# Reading a nanobody interface on an Ottowia ferredoxin

The target is the ferredoxin subunit of a non-heme iron oxygenase from Ottowia: MNDWIAVATEGELFEGAAIAVTPIDDEIAIYKTEAGEVFATDNICTHDGHGRLCDGWLEGYEIECPLHQGRFDIRSGEATLAPCSDAIRSYAAKIEDGRVWLRLVD

The starting binder is a nanobody (VHH): QVQLQESGGGLVQPGGSLRLSCAASGRIFSILAMSWFRQAPGKEREFVAVAFSRGGITFYADSVQGRFTVSRDDAKNTVYLQMNSLKPEDTAVYYCAIIERGPSGRLKLYWGQGTQVTVSS

This is the structural model for those sequences.
Amino acid sequence: MNDWIAVATEGELFEGAAIAVTPIDDEIAIYKTEAGEVFATDNICTHDGHGRLCDGWLEGYEIECPLHQGRFDIRSGEATLAPCSDAIRSYAAKIEDGRVWLRLVD
Amino acid sequence: QVQLQESGGGLVQPGGSLRLSCAASGRIFSILAMSWFRQAPGKEREFVAVAFSRGGITFYADSVQGRFTVSRDDAKNTVYLQMNSLKPEDTAVYYCAIIERGPSGRLKLYWGQGTQVTVSS
Repeated sequence: MNDWIAVATEGELFEGAAIAVTPIDDEIAIYKTEAGEVFATDNICTHDGHGRLCDGWLEGYEIECPLHQGRFDIRSGEATLAPCSDAIRSYAAKIEDGRVWLRLVD
Repeated sequence: QVQLQESGGGLVQPGGSLRLSCAASGRIFSILAMSWFRQAPGKEREFVAVAFSRGGITFYADSVQGRFTVSRDDAKNTVYLQMNSLKPEDTAVYYCAIIERGPSGRLKLYWGQGTQVTVSS
């Protein structure tokens, strides 16, 4: 079932970087890898409840929270480095036709 | 549960206009997005437009940009699709979909039954 919803334009998102979108109440981080792959997770770090992952450091498939340097896998939302231990939600994401698309509900 | 009821579909000549409506009813906690999709015969369902509750943000498929306008009446839990300058290529079943945050915080997606729009001479 196709339920992809546009949430941003491609020009807002650069390789090796992330942006936050807030089409819903929660902030969602959208990441673009150096290779141009796109991923999405909740934007607020689960360790501290304050760190914005879009402001952190993206290396490969890991995003480092800027406050306490815990890490998550951007593909799955799993915590990969302490102090982060609780996963964050991940979302299917893609770039197509100059737009960033999300599937907000599985 | 949430139920969606679409209306406003029908037969219209090329260049004409239609306005679709979709009302949500039932147990509704927080509607975060109200959207339109369409499915033409033999094609996959495709995105048409979305109206997010936050900030009045809207997005449109390229094929309808400038011709269709999505809007919401939040007091009635209703989304509209104003379709102008209709083309035969717009012929499809149009589906309303909403994203709701339930009491547990989990997002839920609901679909309407669809309304037929036919653009033909």

The site takes in the target's N-terminal stretch from M1 to T9, nearby E12, the segment from V21 to the acidic D25, D26 and E27, and R89, D97, R99, W101, L104 and V105 toward the C-terminus. Numbering runs sequentially along each chain, without an antibody scheme.

Every structure and binding outcome here comes from computational prediction, with nothing measured. Each candidate carries mutations in the binder and is compared with the parent, the best design up to that point.

## 1. R54F + R101Y

What happens when two arginines become aromatic through R54F + R101Y? Computed binding goes down. In the parent, CDR2's R54 rests on target T22, and CDR3's R101 forms a salt bridge with target D26. The candidate has no reliable pose, and neither mutation can be singled out.

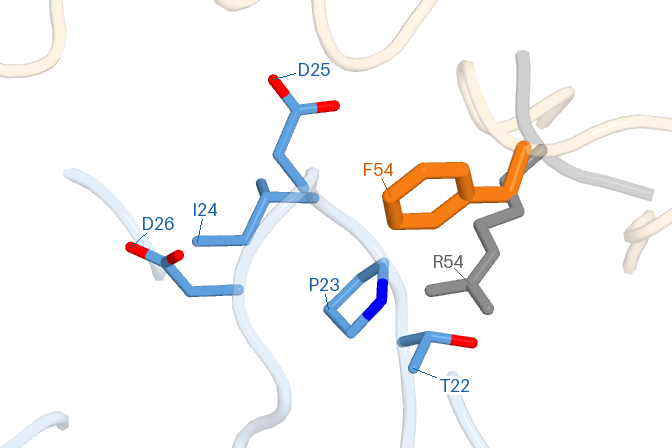
R54F near target T22 to D26, with the old side chain gray, the new one orange and target residues blue. In every panel, a dashed line is a polar contact in that particular model; the description keeps to bonds found in a majority of the models.

## 2. S35N

How does S35N fare in CDR1? It is inferior by the score. Serine only grazes target I5, and with asparagine the binder's placement becomes uncertain. A larger polar group may sit poorly beside that hydrophobic side chain.

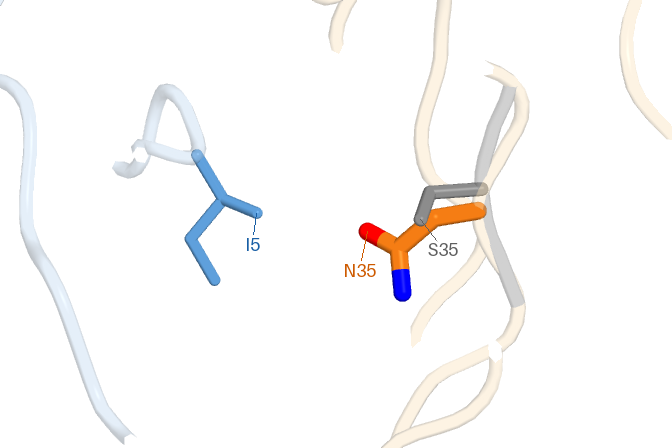
S35N beside target I5.

## 3. I99A

What does trimming a CDR3 side chain with I99A do? Computed binding falls. Isoleucine lies against target L104 and V105, whereas the alanine version yields no dependable complex. A methyl group is probably too small to cover this hydrophobic patch.

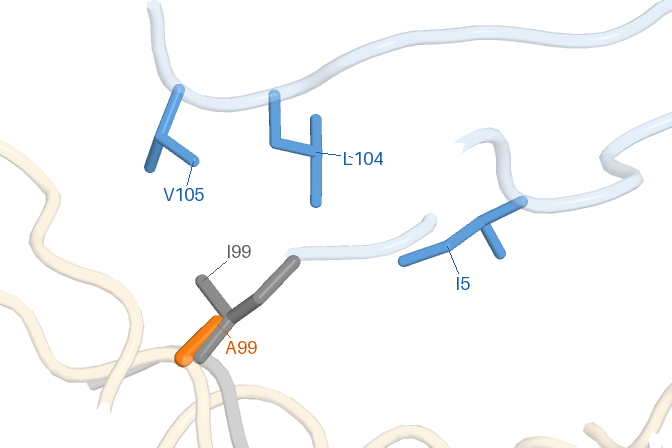
I99A with target I5, L104 and V105.

## 4. R54K + F59V

And two CDR2 mutations, R54K + F59V? The pair scores as inferior. The parent's R54 touches target T22, while F59 spans target A6, V7 and A8. Lysine keeps the charge and valine offers less surface, but without a trustworthy pose their effects remain unresolved.

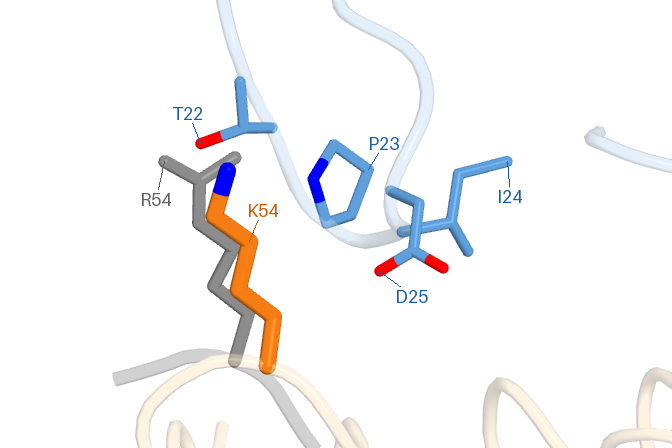
R54K near target T22, P23, I24 and D25.

## 5. R101Y

What does R101Y do alone? Computed binding drops, and no convincing pose emerges. Tyrosine cannot reproduce arginine's salt bridge with target D26, which suggests that this acidic loop prefers a positive partner. The mutation could by itself explain candidate 1.

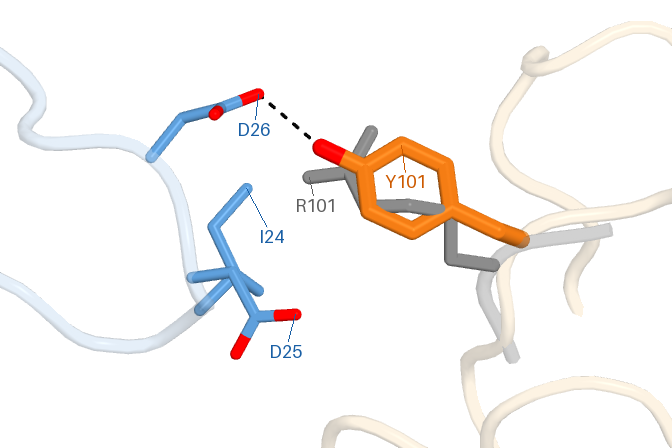
R101Y with target I24, D25 and D26.

## 6. I99F + K108S

Where does I99F + K108S take CDR3? Computed binding goes up, and this candidate becomes the parent. Isoleucine touched target L104 and V105, while phenylalanine touches L104. Lysine brushed target V105, and serine makes no lasting contact.

Elsewhere, binder F37 reaches target I5 as binder F52 leaves it. Binder R54 gains a salt bridge to target D25, and binder R101 trades its bridge to target D26 for packing on E27. The interface seems to resettle, though neither mutation can claim the credit alone.

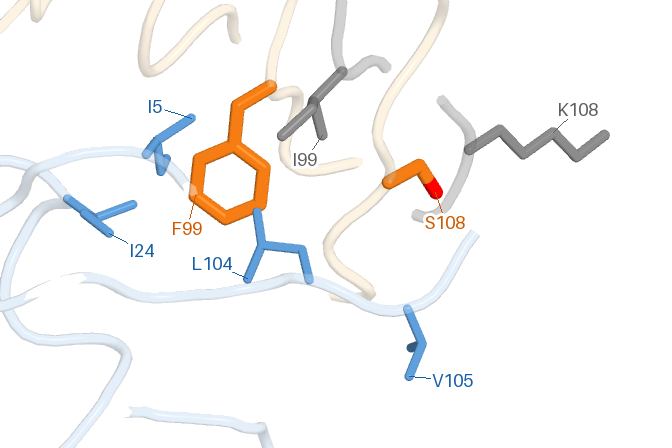
I99F + K108S with target I5, I24, L104 and V105.

## 7. R54F

How does R54F behave on this parent? Computed binding is essentially unchanged, so the parent stays. Arginine packs on target T22 and P23, hydrogen-bonds to the T22 backbone and pairs with D25. Phenylalanine simply lies against T22 and D25, so ring packing apparently makes up for the polar contacts.

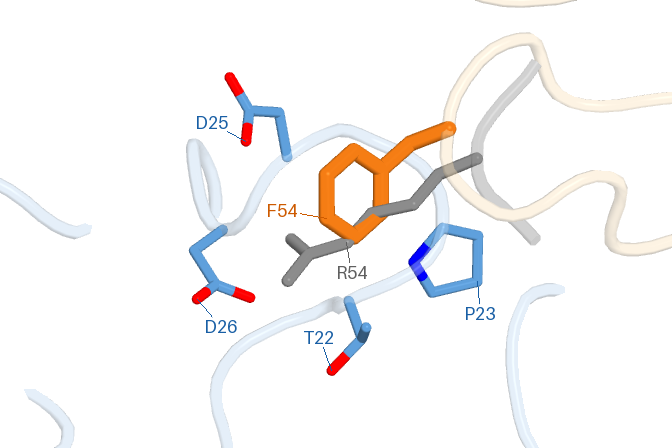
R54F with target T22, P23, D25 and D26.

## 8. L109Y

What comes of L109Y in CDR3? Computed binding falls sharply. Leucine rests against target D3, and the tyrosine version has no reliable pose. The ring's shape or its hydroxyl might fit badly, but the contacts do not settle it.

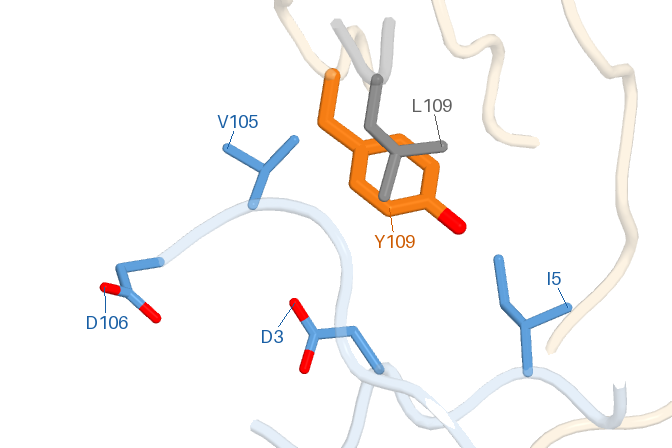
L109Y among target D3, I5, V105 and D106.

## 9. F52L

What if F52L replaces a CDR2 ring with a branched chain? The result is far inferior by the score. Phenylalanine bridges target V7, P23 and I24, and with leucine the complex is poorly defined. A broad, flat ring probably joins these hydrophobic surfaces better.

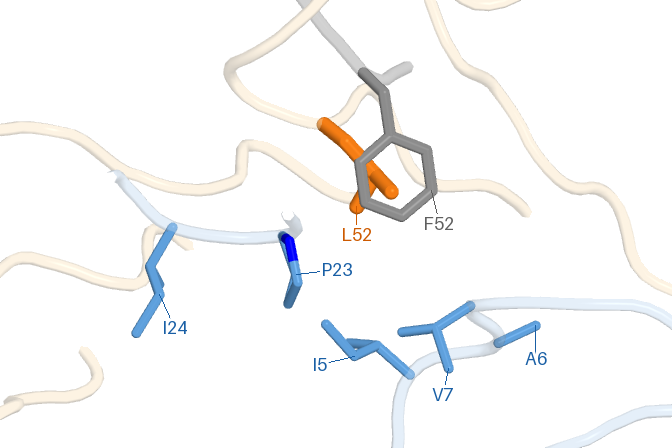
F52L with target I5, A6, V7, P23 and I24.

## 10. F59L + L109W

How does F59L + L109W compare? Computed binding holds about level, and the parent is retained. Leucine keeps phenylalanine's contacts with target A6, V7 and A8. At binder position 109, packing on target D3 gives way to packing on I5 and a hydrogen bond to the N2 backbone, so bulk alone cannot explain L109Y.

Binder F52 gains target I5 and binder F99 gains target V105, while binder F37 loses target D3, W4 and I5.

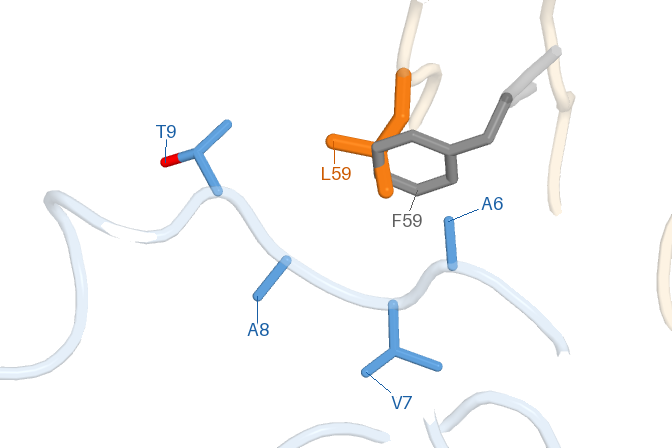
F59L along target A6, V7, A8 and T9.

## 11. F59L

And F59L by itself? Computed binding goes down steeply, leaving no dependable pose. The ring's coverage of target A6 to A8 evidently matters. In candidate 10, L109W appears to compensate for the smaller side chain, perhaps through its new contacts.

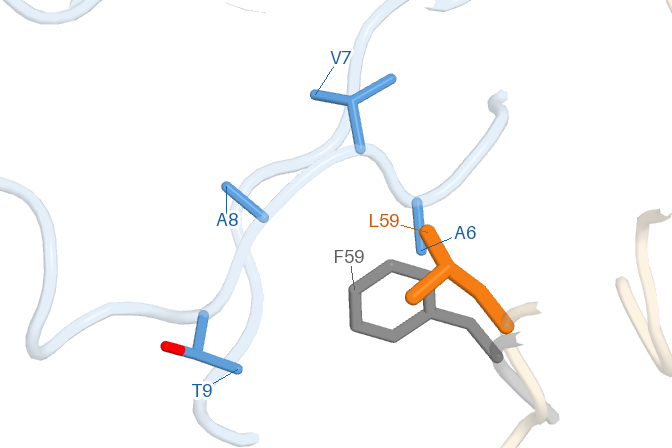
F59L beside target A6 to T9.

## 12. R106M

What follows from removing a CDR3 charge with R106M? The score hardly moves, and the mutation is not kept. Arginine packs against target R89, close to its like charge, whereas methionine scarcely reaches it. Relieved repulsion and lost packing may cancel.

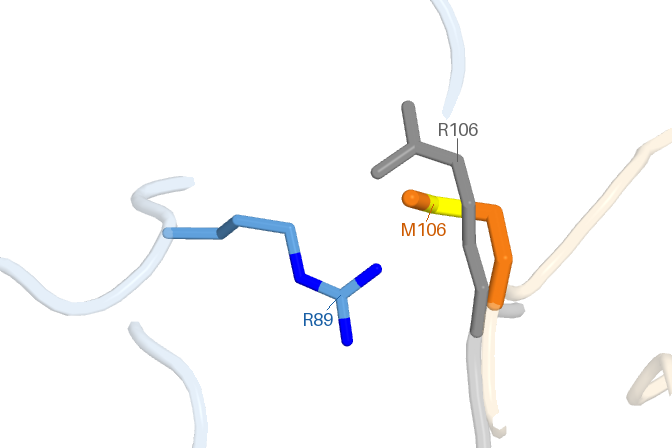
R106M next to target R89.

## 13. F52L + G105K

What about F52L + G105K? Computed binding declines. In the parent, F52 covers target V7, P23 and I24, and CDR3's G105 just grazes target R89. Lysine could bring like charges together, but the pose is too uncertain to say, and F52L already lowers the score alone.

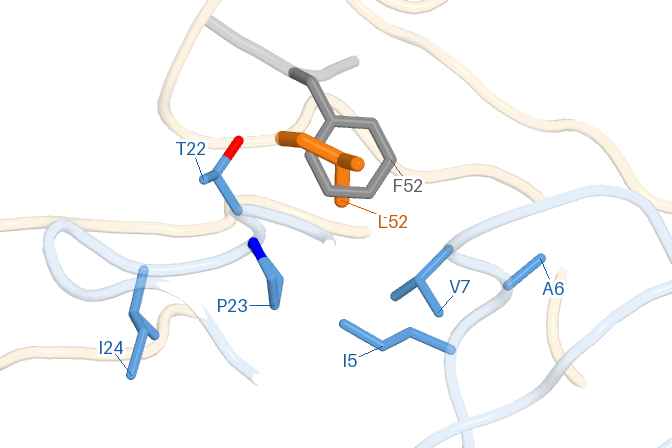
F52L with target V7, T22, P23 and I24.

## 14. I57R

What does adding a charge to CDR2 with I57R do? Computed binding rises sharply, making this the new parent. Isoleucine packed on target P23, whereas arginine reaches target E12 and forms a salt bridge.

In CDR1, L32 gains target D25, and A33 packs on target P23 with a hydrogen bond between their backbones. Binder F37, F52 and R54 let go of target W4, I24 and P23, respectively. The new charge pair and the backbone pairing plausibly outweigh those losses.

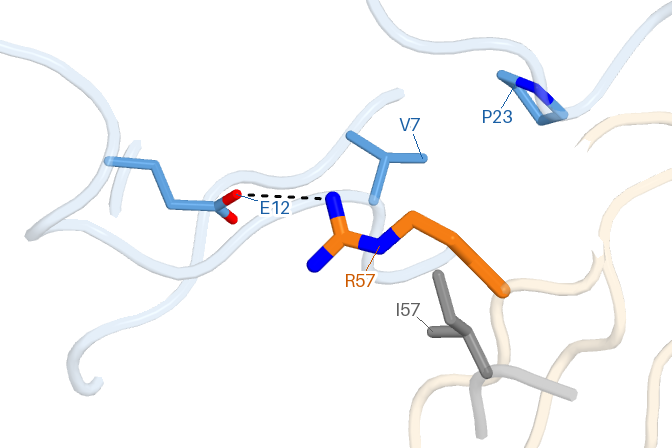
I57R with target V7, E12 and P23.

## 15. F52L + R101L

How do two leucines, F52L + R101L, fare? They are much inferior by the score. Position 52 keeps target V7 and P23 but loses T22. Position 101 loses steady contact altogether, giving up salt bridges to target D25 and D26, although it also escapes the like charge of target R89.

Binder L107 gains target I24, but binder A33 stops packing on P23, and binder S53 loses hydrogen bonds to the I24 and D25 backbone. The blame cannot be divided between the mutations.

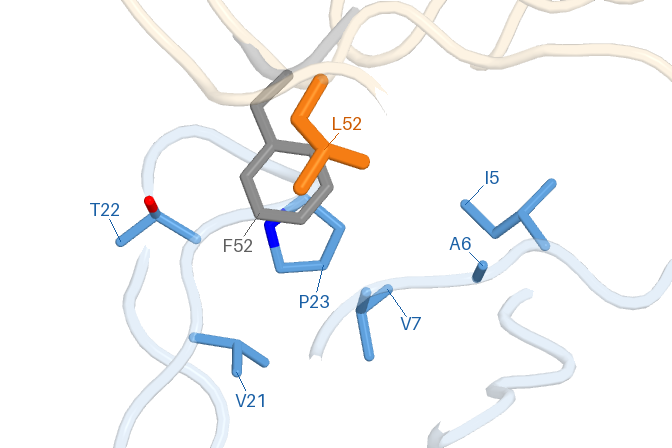
F52L with target V7, V21, T22 and P23.

## 16. S53F

What happens when S53F enlarges a small CDR2 residue? Computed binding plunges. Serine packs on target I24 and hydrogen-bonds along the backbone from P23 to D25, while phenylalanine holds no stable contact.

Binder A33 loses target P23 and binder F37 loses target N2, despite gains for binder F52 on target I5 and binder L107 on target I24 and L104. The ring probably prevents the close approach that backbone pairing needs.

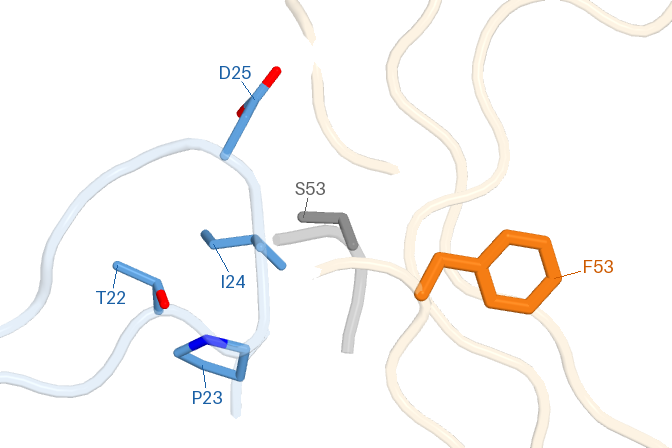
S53F beside target T22, P23, I24 and D25.

## 17. E100L

What does E100L do in CDR3? It is superior by the score and is carried forward. Neither glutamate nor leucine steadily touches the target, so direct contacts do not explain this.

Binder R101 gains packing on target D25, and binder L107 on target I24 and L104. Binder S53 loses its side-chain hydrogen bonds but keeps its backbone pairing with target P23. Leucine may reshape CDR3, or removing a negative charge may suit this acidic target.

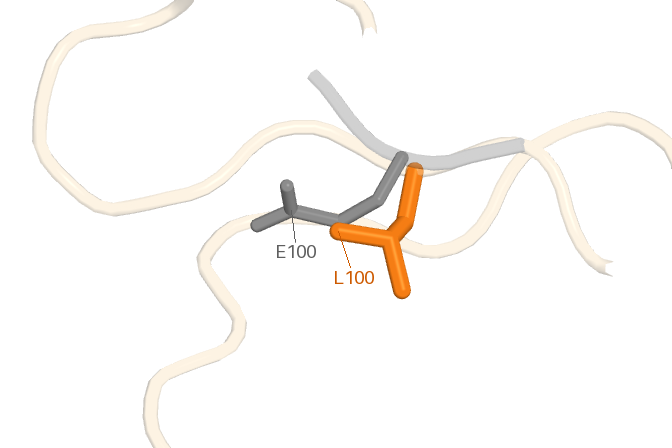
E100L, with no target residue close enough to be drawn.

## What does this target want?

The best design carries I57R + I99F + E100L + K108S. Its computed binding is far above the starting design's, and its interface is predicted with confidence: QVQLQESGGGLVQPGGSLRLSCAASGRIFSILAMSWFRQAPGKEREFVAVAFSRGGRTFYADSVQGRFTVSRDDAKNTVYLQMNSLKPEDTAVYYCAIFLRGPSGRLSLYWGQGTQVTVSS

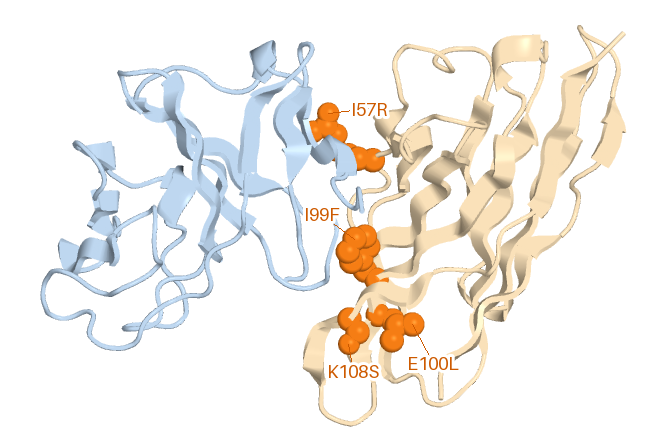
The final complex, with the target pale blue, the binder pale orange and side chains that differ from the start as orange spheres.

The predictions favor aromatic rings at binder 52, over target V7, T22 and P23, and at binder 59, along target A6 to A8. They favor a large hydrophobic residue at binder 99, facing target I5, L104 and V105. Arginine suits binder 57, opposite target E12, and binder 101, opposite target D25 and D26. A small serine at binder 53 allows backbone pairing with target P23, and leucine is preferred to glutamate at binder 100.

The framework also contributes in the model, though it is not varied here. Binder F37, R45, F47 and W111 hold the target's N-terminal stretch, and binder Y60 and D62 engage target R99. Binder positions 54 and 106 tolerate some change.

The predictions argue against leucine at binder 52, shrinking 99, asparagine at 35, a ring at 53, and tyrosine at 101 or 109. They also disfavor leucine at binder 59 unless tryptophan at 109 accompanies it.